# Changing a nanobody against a HypC-family chaperone

The surface in question is a patch of strands and loops, rich in leucine and histidine, on a HypC/HybG/HupF family hydrogenase formation chaperone from Actinomycetota. The binder covering it is a nanobody. The structures are computed, and every verdict on binding is a prediction from a modelled interface rather than a measurement.

Target: MCLGLPAEIIGPHEGHPDLMVADIAGVRRAINTSLLDFPPESGDWVLVHMGFALSLMTPAEAEDARAMLNIMAAE

Starting nanobody: QVQLVESGGGLVQAGGSLRLSCAASGITFSTYSMAWYRQDPGKQRALVARILADGFTAYDDSVKGRFTISRDNAKNTVHLQMNSLKPEDTAVYYCNAFSGDELAEYWGQGTQVTVSS

The two are predicted to dock like this:
Amino acid sequence: MCLGLPAEIIGPHEGHPDLMVADIAGVRRAINTSLLDFPPESGDWVLVHMGFALSLMTPAEAEDARAMLNIMAAE
Amino acid sequence: QVQLVESGGGLVQAGGSLRLSCAASGITFSTYSMAWYRQDPGKQRALVARILADGFTAYDDSVKGRFTISRDNAKNTVHLQMNSLKPEDTAVYYCNAFSGDELAEYWGQGTQVTVSS
Repeated sequence: MCLGLPAEIIGPHEGHPDLMVADIAGVRRAINTSLLDFPPESGDWVLVHMGFALSLMTPAEAEDARAMLNIMAAE
Repeated sequence: QVQLVESGGGLVQAGGSLRLSCAASGITFSTYSMAWYRQDPGKQRALVARILADGFTAYDDSVKGRFTISRDNAKNTVHLQMNSLKPEDTAVYYCNAFSGDELAEYWGQGTQVTVSS
């Protein structure tokens, strides 16, 4: 899926069980997780598109995303 | 003032079709994701289908291949074409609008769909 940005789940968003706070390229945003089969947990990585988590990233994909973001941030 | 107004519900025989419509006002429609949810008595609302602002669609497994969500940004409407209806599709259907940018969610008042066997 080339439509999403990698995001790390930070934790639940107050008052809305489908909403969670995520870190997308260093910016915390509320995202809607209703398209996922199961709610993600803090520390999980998801692909986000237009405010929605589309899929949970595998451990390998999450490692690659963290590595890519760390390289970009080392500027 | 945000309003979402559903229409198109009704009674239909199993195997039939219905087309639900939701007219939105008071939002910048083209930037919102739109969805249909349905609710059986005594249960929580469940997602049926969602269409994102760019047209990406997602469906609950139970309706894939039978239901189609679409949007018309010029008319500020979202539709749900429901084909091959089954008695288990009987529910109140709700229009939903969500924007992560505005951190906003709105609901319509619902339209009843009843599928007789």

Numbering is sequential along each chain, rather than by an antibody scheme. The binder's CDR1 and CDR2 loops meet the target around Leu35, His49, Met50, Phe52 and Leu54, while CDR3 extends from target Phe52 toward His13 and Leu19. Each candidate is built on and compared with the baseline, the best design so far.

1. Q: What does R50H do in CDR2? A: It ranks far worse. Binder Arg50 lies against target Leu35 and Phe52, whereas the histidine variant yields no reliable complex. Arginine's long chain and flat, charged tip suit a leucine and an aromatic ring, and histidine probably cannot stand in for them.

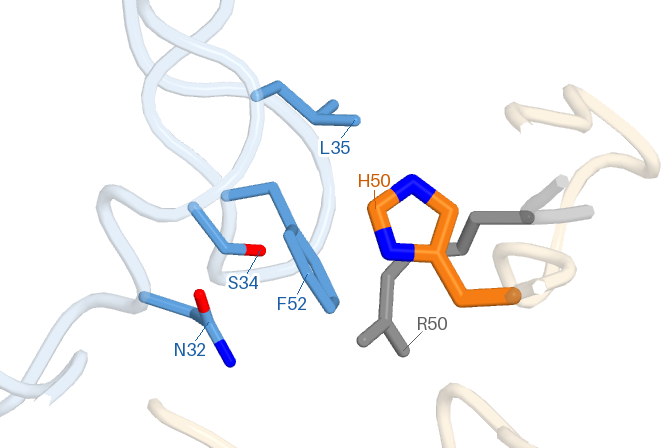
R50H near target Leu35 and Phe52, with the old side chain gray, the new one orange and target residues blue. Dashes in these pictures mark polar contacts in a single prediction; only those that persist from model to model count as bonds in the text.

2. Q: How does M34F+T57A, in CDR1 and CDR2, fare? A: Predicted affinity rises, and this becomes the baseline. Neither position touches the target consistently, before or after, so the contacts do not explain the gain. An effect on loop shape is conceivable, but neither change can be credited alone.

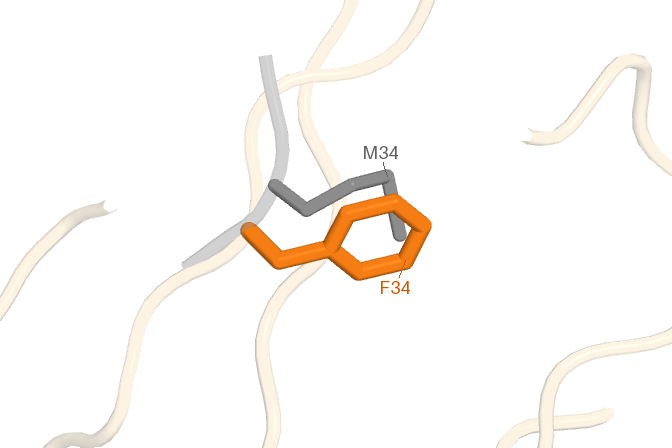
M34F, with no target residue close enough to be drawn.

3. Q: What about R50H+E105T, in CDR2 and CDR3? A: It scores far below the baseline, with no dependable pose. In the baseline, binder Arg50 rests on target Leu35 and Phe52, and binder Glu105 touches and hydrogen-bonds to target His16. R50H was already damaging alone, so threonine's part is unknown.

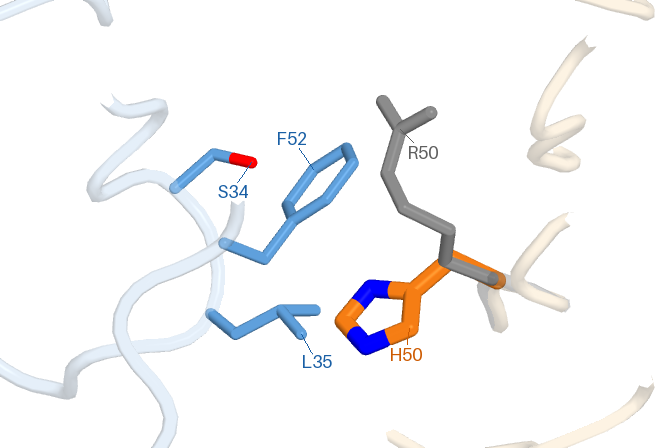
R50H near target Leu35 and Phe52, laid onto the baseline pose.

4. Q: What happens with E105F alone? A: The modelled interface deteriorates sharply, leaving the binder's placement uncertain. Phenylalanine's side chain cannot replace the hydrogen bond from binder Glu105 to target His16, which suggests that this spot needs a polar group.

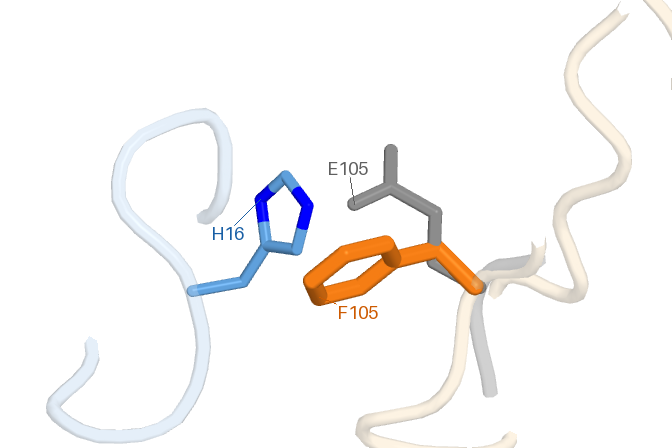
E105F near target His16, laid onto the baseline pose.

5. Q: How does R50K compare? A: It ranks far worse, and no convincing complex emerges. Lysine keeps the positive charge, so charge alone is apparently insufficient. Arginine's broad guanidinium group may fit against target Leu35 and Phe52 in a way that a small amine cannot.

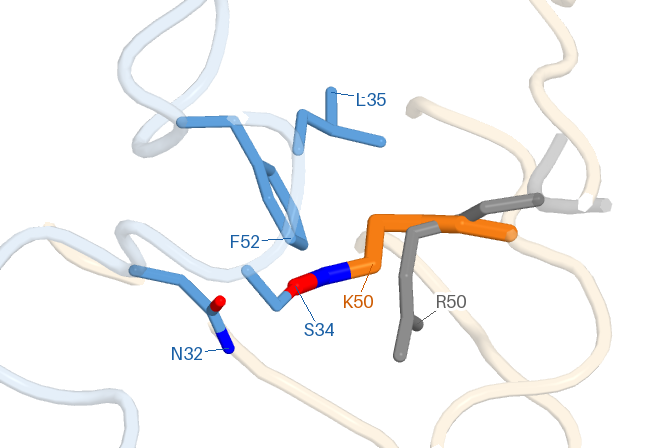
R50K near target Leu35 and Phe52.

6. Q: What follows from D54Y in CDR2? A: Predicted affinity falls steeply. Binder Asp54 hydrogen-bonds to target His49 and nestles against it and Met50, while the tyrosine variant finds no trustworthy pose. A short carboxylate is a natural partner for histidine, and a large ring probably cannot reproduce that geometry.

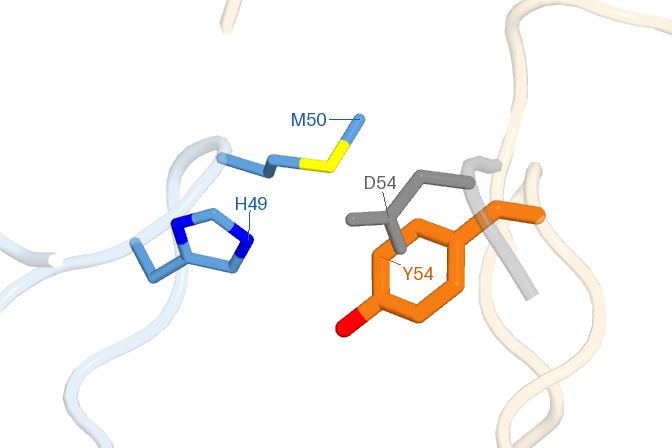
D54Y near target His49 and Met50.

7. Q: And D54F? A: This too is predicted to be severely damaging, with the pose unresolved. Phenylalanine offers a greasy surface to target Met50 but no side-chain hydrogen bond to His49. Both aromatic results point to a need for aspartate's small size or its charge.

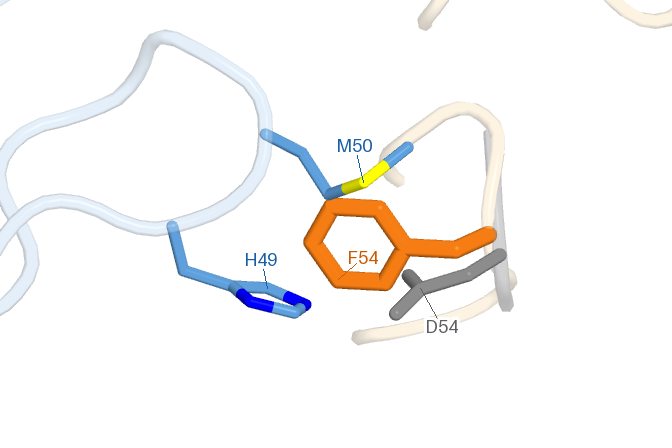
D54F near target His49 and Met50, laid onto the baseline pose.

8. Q: What does L103I do in CDR3? A: It scores far below the baseline. Binder Leu103 leans on target His13, but its isomer gives no reliable docking. That contact hardly explains so large a drop, though isoleucine's branching next to the backbone might disturb the loop.

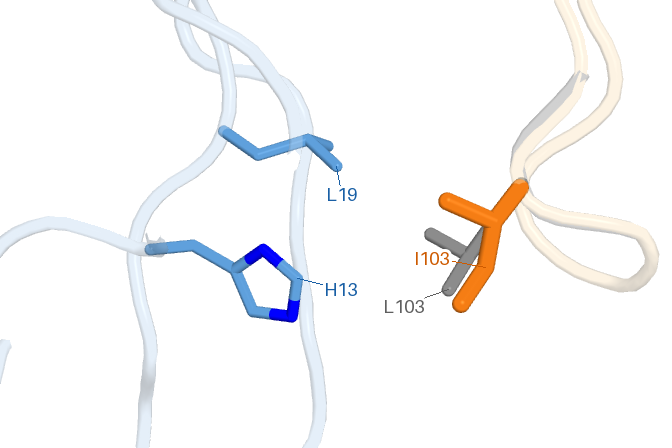
L103I near target His13 and Leu19, laid onto the baseline pose.

9. Q: How does F98Y, also in CDR3, fare? A: It is predicted to be tolerated, ranking about level, and the baseline stays. Binder Phe98 touches target Leu19, Asn32 and Phe52, and tyrosine keeps the last two. Binder Leu103 also loses target His13. The shared ring seems to preserve enough packing, with no net benefit from the hydroxyl.

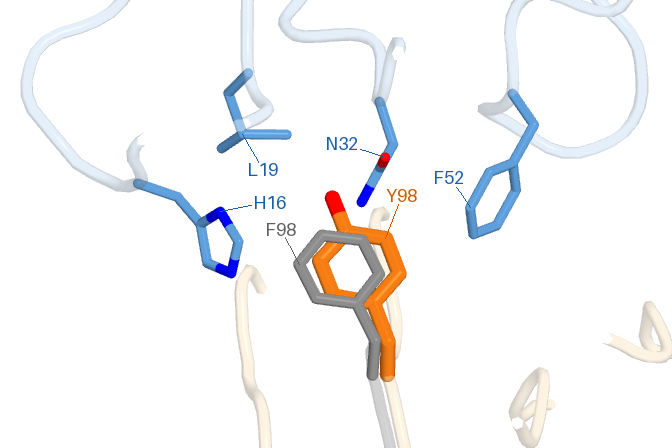
F98Y near target His16, Leu19, Asn32 and Phe52.

10. Q: What comes of L52M+F98L, in CDR2 and CDR3? A: The modelled interface deteriorates badly. Binder Met52 keeps leucine's contacts with target Met50 and Phe52 and adds His49. Binder Leu98, however, retains only target Phe52, giving up Leu19 and Asn32. Binder Leu103 and Glu105 also stop packing against target His13 and His16, respectively. A loosened CDR3 is a plausible cause, although neither change is tested alone.

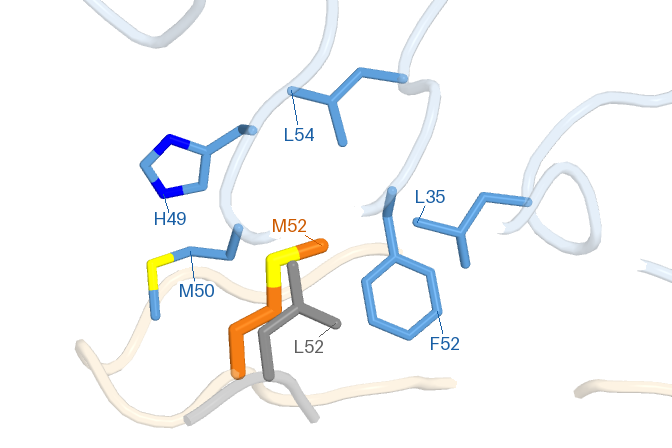
L52M near target His49, Met50 and Phe52.

11. Q: Where does L52S rank? A: Far worse than the baseline, and without a credible pose. Binder Leu52 supplies a nonpolar surface to target Met50 and Phe52. Serine is probably too small and polar to cover them.

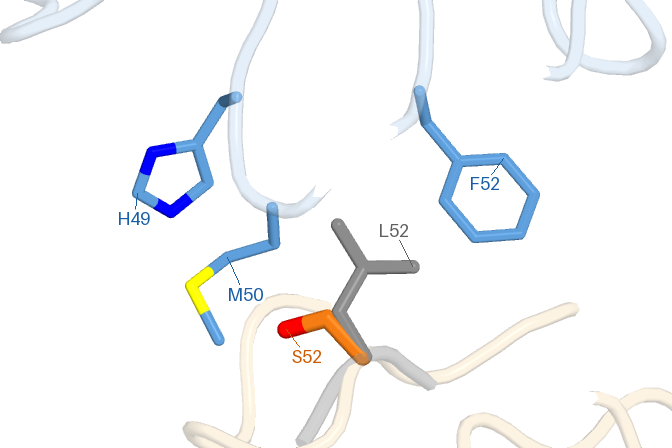
L52S near target Met50 and Phe52, laid onto the baseline pose.

12. Q: What is the effect of D54H+F56I, both in CDR2? A: Predicted affinity drops heavily, and the complex becomes uncertain. The pair replaces both the carboxylate bonded to target His49 and the ring resting on target Leu54. The result fits the earlier changes to binder Asp54, but the two effects cannot be separated.

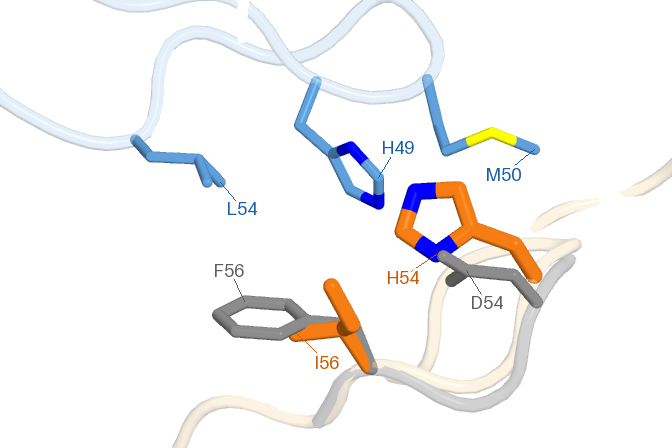
D54H+F56I near target His49, Met50 and Leu54, laid onto the baseline pose.

13. Q: How about R50N+D54L? A: It ranks far worse, with no settled binding mode. Asparagine lacks arginine's reach toward target Leu35 and Phe52, and leucine lacks aspartate's ability to hydrogen-bond to target His49. Either loss might be enough.

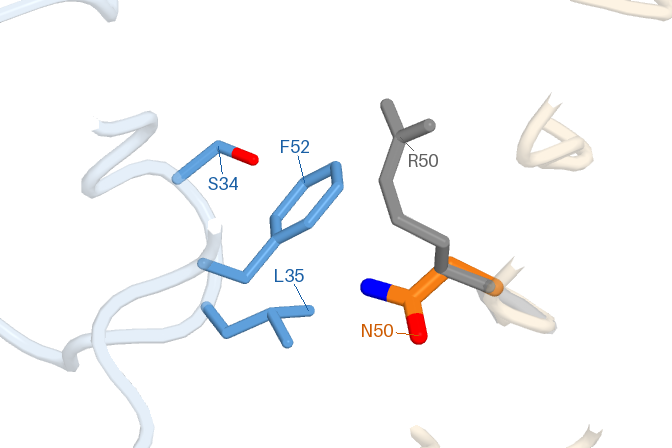
R50N near target Leu35 and Phe52, laid onto the baseline pose.

14. Q: What does A58D+F98I do, in CDR2 and CDR3? A: It is predicted to be highly damaging, and no firm pose results. Binder Ala58 sits against target Leu35, an unwelcoming neighbour for a charge. Isoleucine meanwhile removes the ring that spans target Leu19, Asn32 and Phe52. Both are plausible causes, and neither is isolated.

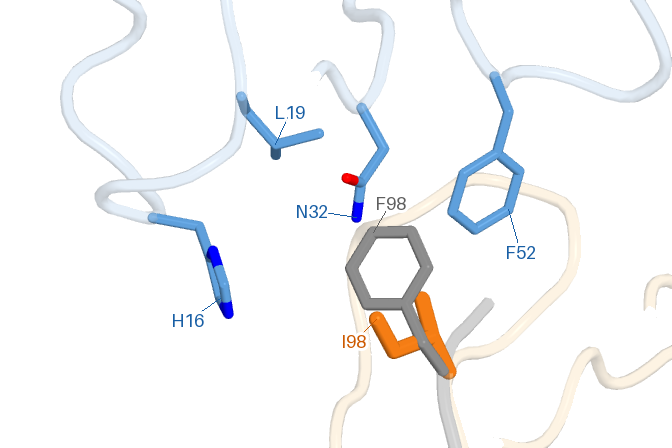
F98I near target Leu19, Asn32 and Phe52, laid onto the baseline pose.

15. Q: How does S33Y+F98W, in CDR1 and CDR3, compare? A: It scores far below the baseline and cannot be placed reliably. Binder Ser33 and Phe98 both touch target Phe52, so enlarging them together may crowd that ring. Either change alone remains untested.

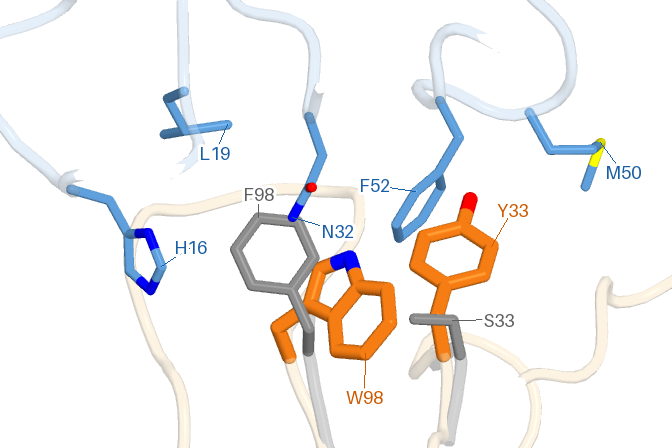
S33Y+F98W near target Leu19, Asn32, Met50 and Phe52, laid onto the baseline pose.

16. Q: What happens with A53E in CDR2? A: The modelled interface improves, and the change joins the baseline. Binder Ala53 only grazes target Met50, whereas glutamate rests against it. Binder Phe98 also gains a contact with target His16. Glutamate's longer carbon stem may supply the useful packing, since no charge pairing is evident.

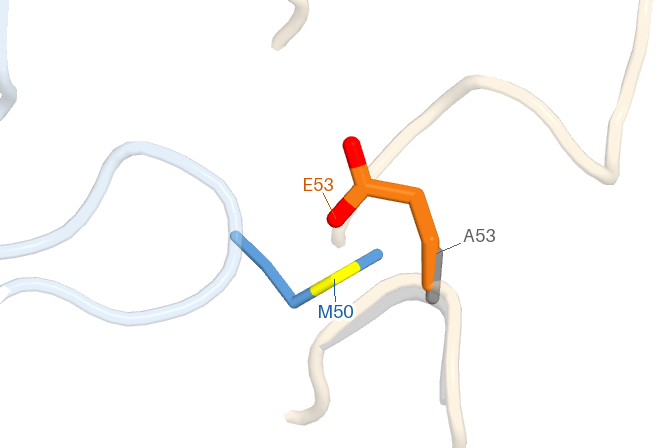
A53E near target Met50.

17. Q: What does E105Y do in CDR3? A: It ranks better and is carried forward. Binder Glu105 touched and hydrogen-bonded to target His16. Tyrosine instead lies against target His16 and Asp18 and hydrogen-bonds to Asp18 and Asn32. Binder Leu103 trades target His13 for Ala30, and binder Phe98 loses target His16. The contrast with E105F suggests that the hydroxyl matters, although that candidate also lacked A53E.

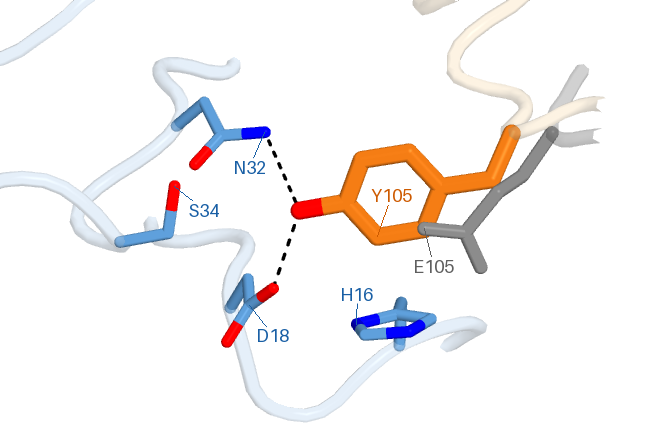
E105Y near target His16, Asp18 and Asn32.

18. Q: How does R50L fare? A: Predicted affinity falls a long way, and no dependable complex forms in the model. Leucine might seem a good match for target Leu35 and Phe52, yet nonpolar character is apparently no more sufficient than charge. Arginine's combination of length and a flat, charged tip is the likeliest requirement.

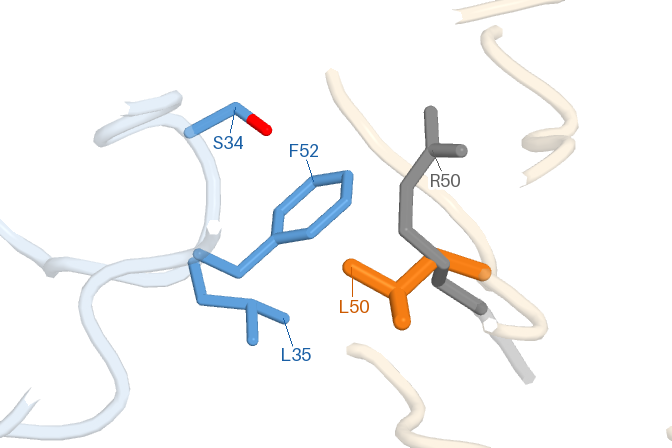
R50L near target Leu35 and Phe52.

The best design overall is candidate 17, carrying M34F+A53E+T57A+E105Y. It ranks far better than the starting nanobody, although its predicted interface is only moderately confident.

Final nanobody: QVQLVESGGGLVQAGGSLRLSCAASGITFSTYSFAWYRQDPGKQRALVARILEDGFAAYDDSVKGRFTISRDNAKNTVHLQMNSLKPEDTAVYYCNAFSGDELAYYWGQGTQVTVSS

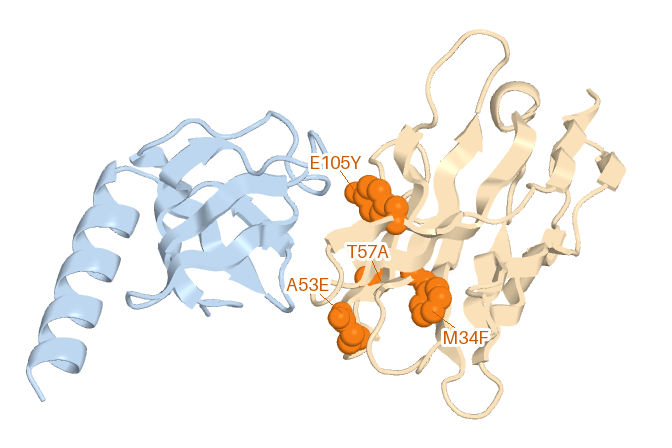
The whole final complex, with the target pale blue, the binder pale orange and side chains that differ from the start as orange spheres.

What does this target want from a binder? The predictions favor surrounding target Phe52 with binder Ser33, Arg50, Leu52 and Phe98. They favor arginine specifically at binder position 50, a sizeable nonpolar side chain at 52, and phenylalanine or tyrosine at 98. Beside this core, they favor binder Asp54 bonded to target His49, Glu53 against target Met50, and Tyr105 bonded to target Asp18 and Asn32.

Binder Phe56 on target Leu3 and Leu54, Ala58 on target Leu35, and Leu103 on target Leu19 and Ala30 complete the modelled interface. Binder Phe34 and Ala57 are favored as a pair, without steady target contact.

The predictions argue against replacing binder Arg50, and against aromatic rings at 54, serine at 52, isoleucine at 103 and phenylalanine at 105. Caution about extra bulk at 33, isoleucine at 56, charge at 58, and leucine, isoleucine or tryptophan at 98 is less certain, because those changes appear only in pairs.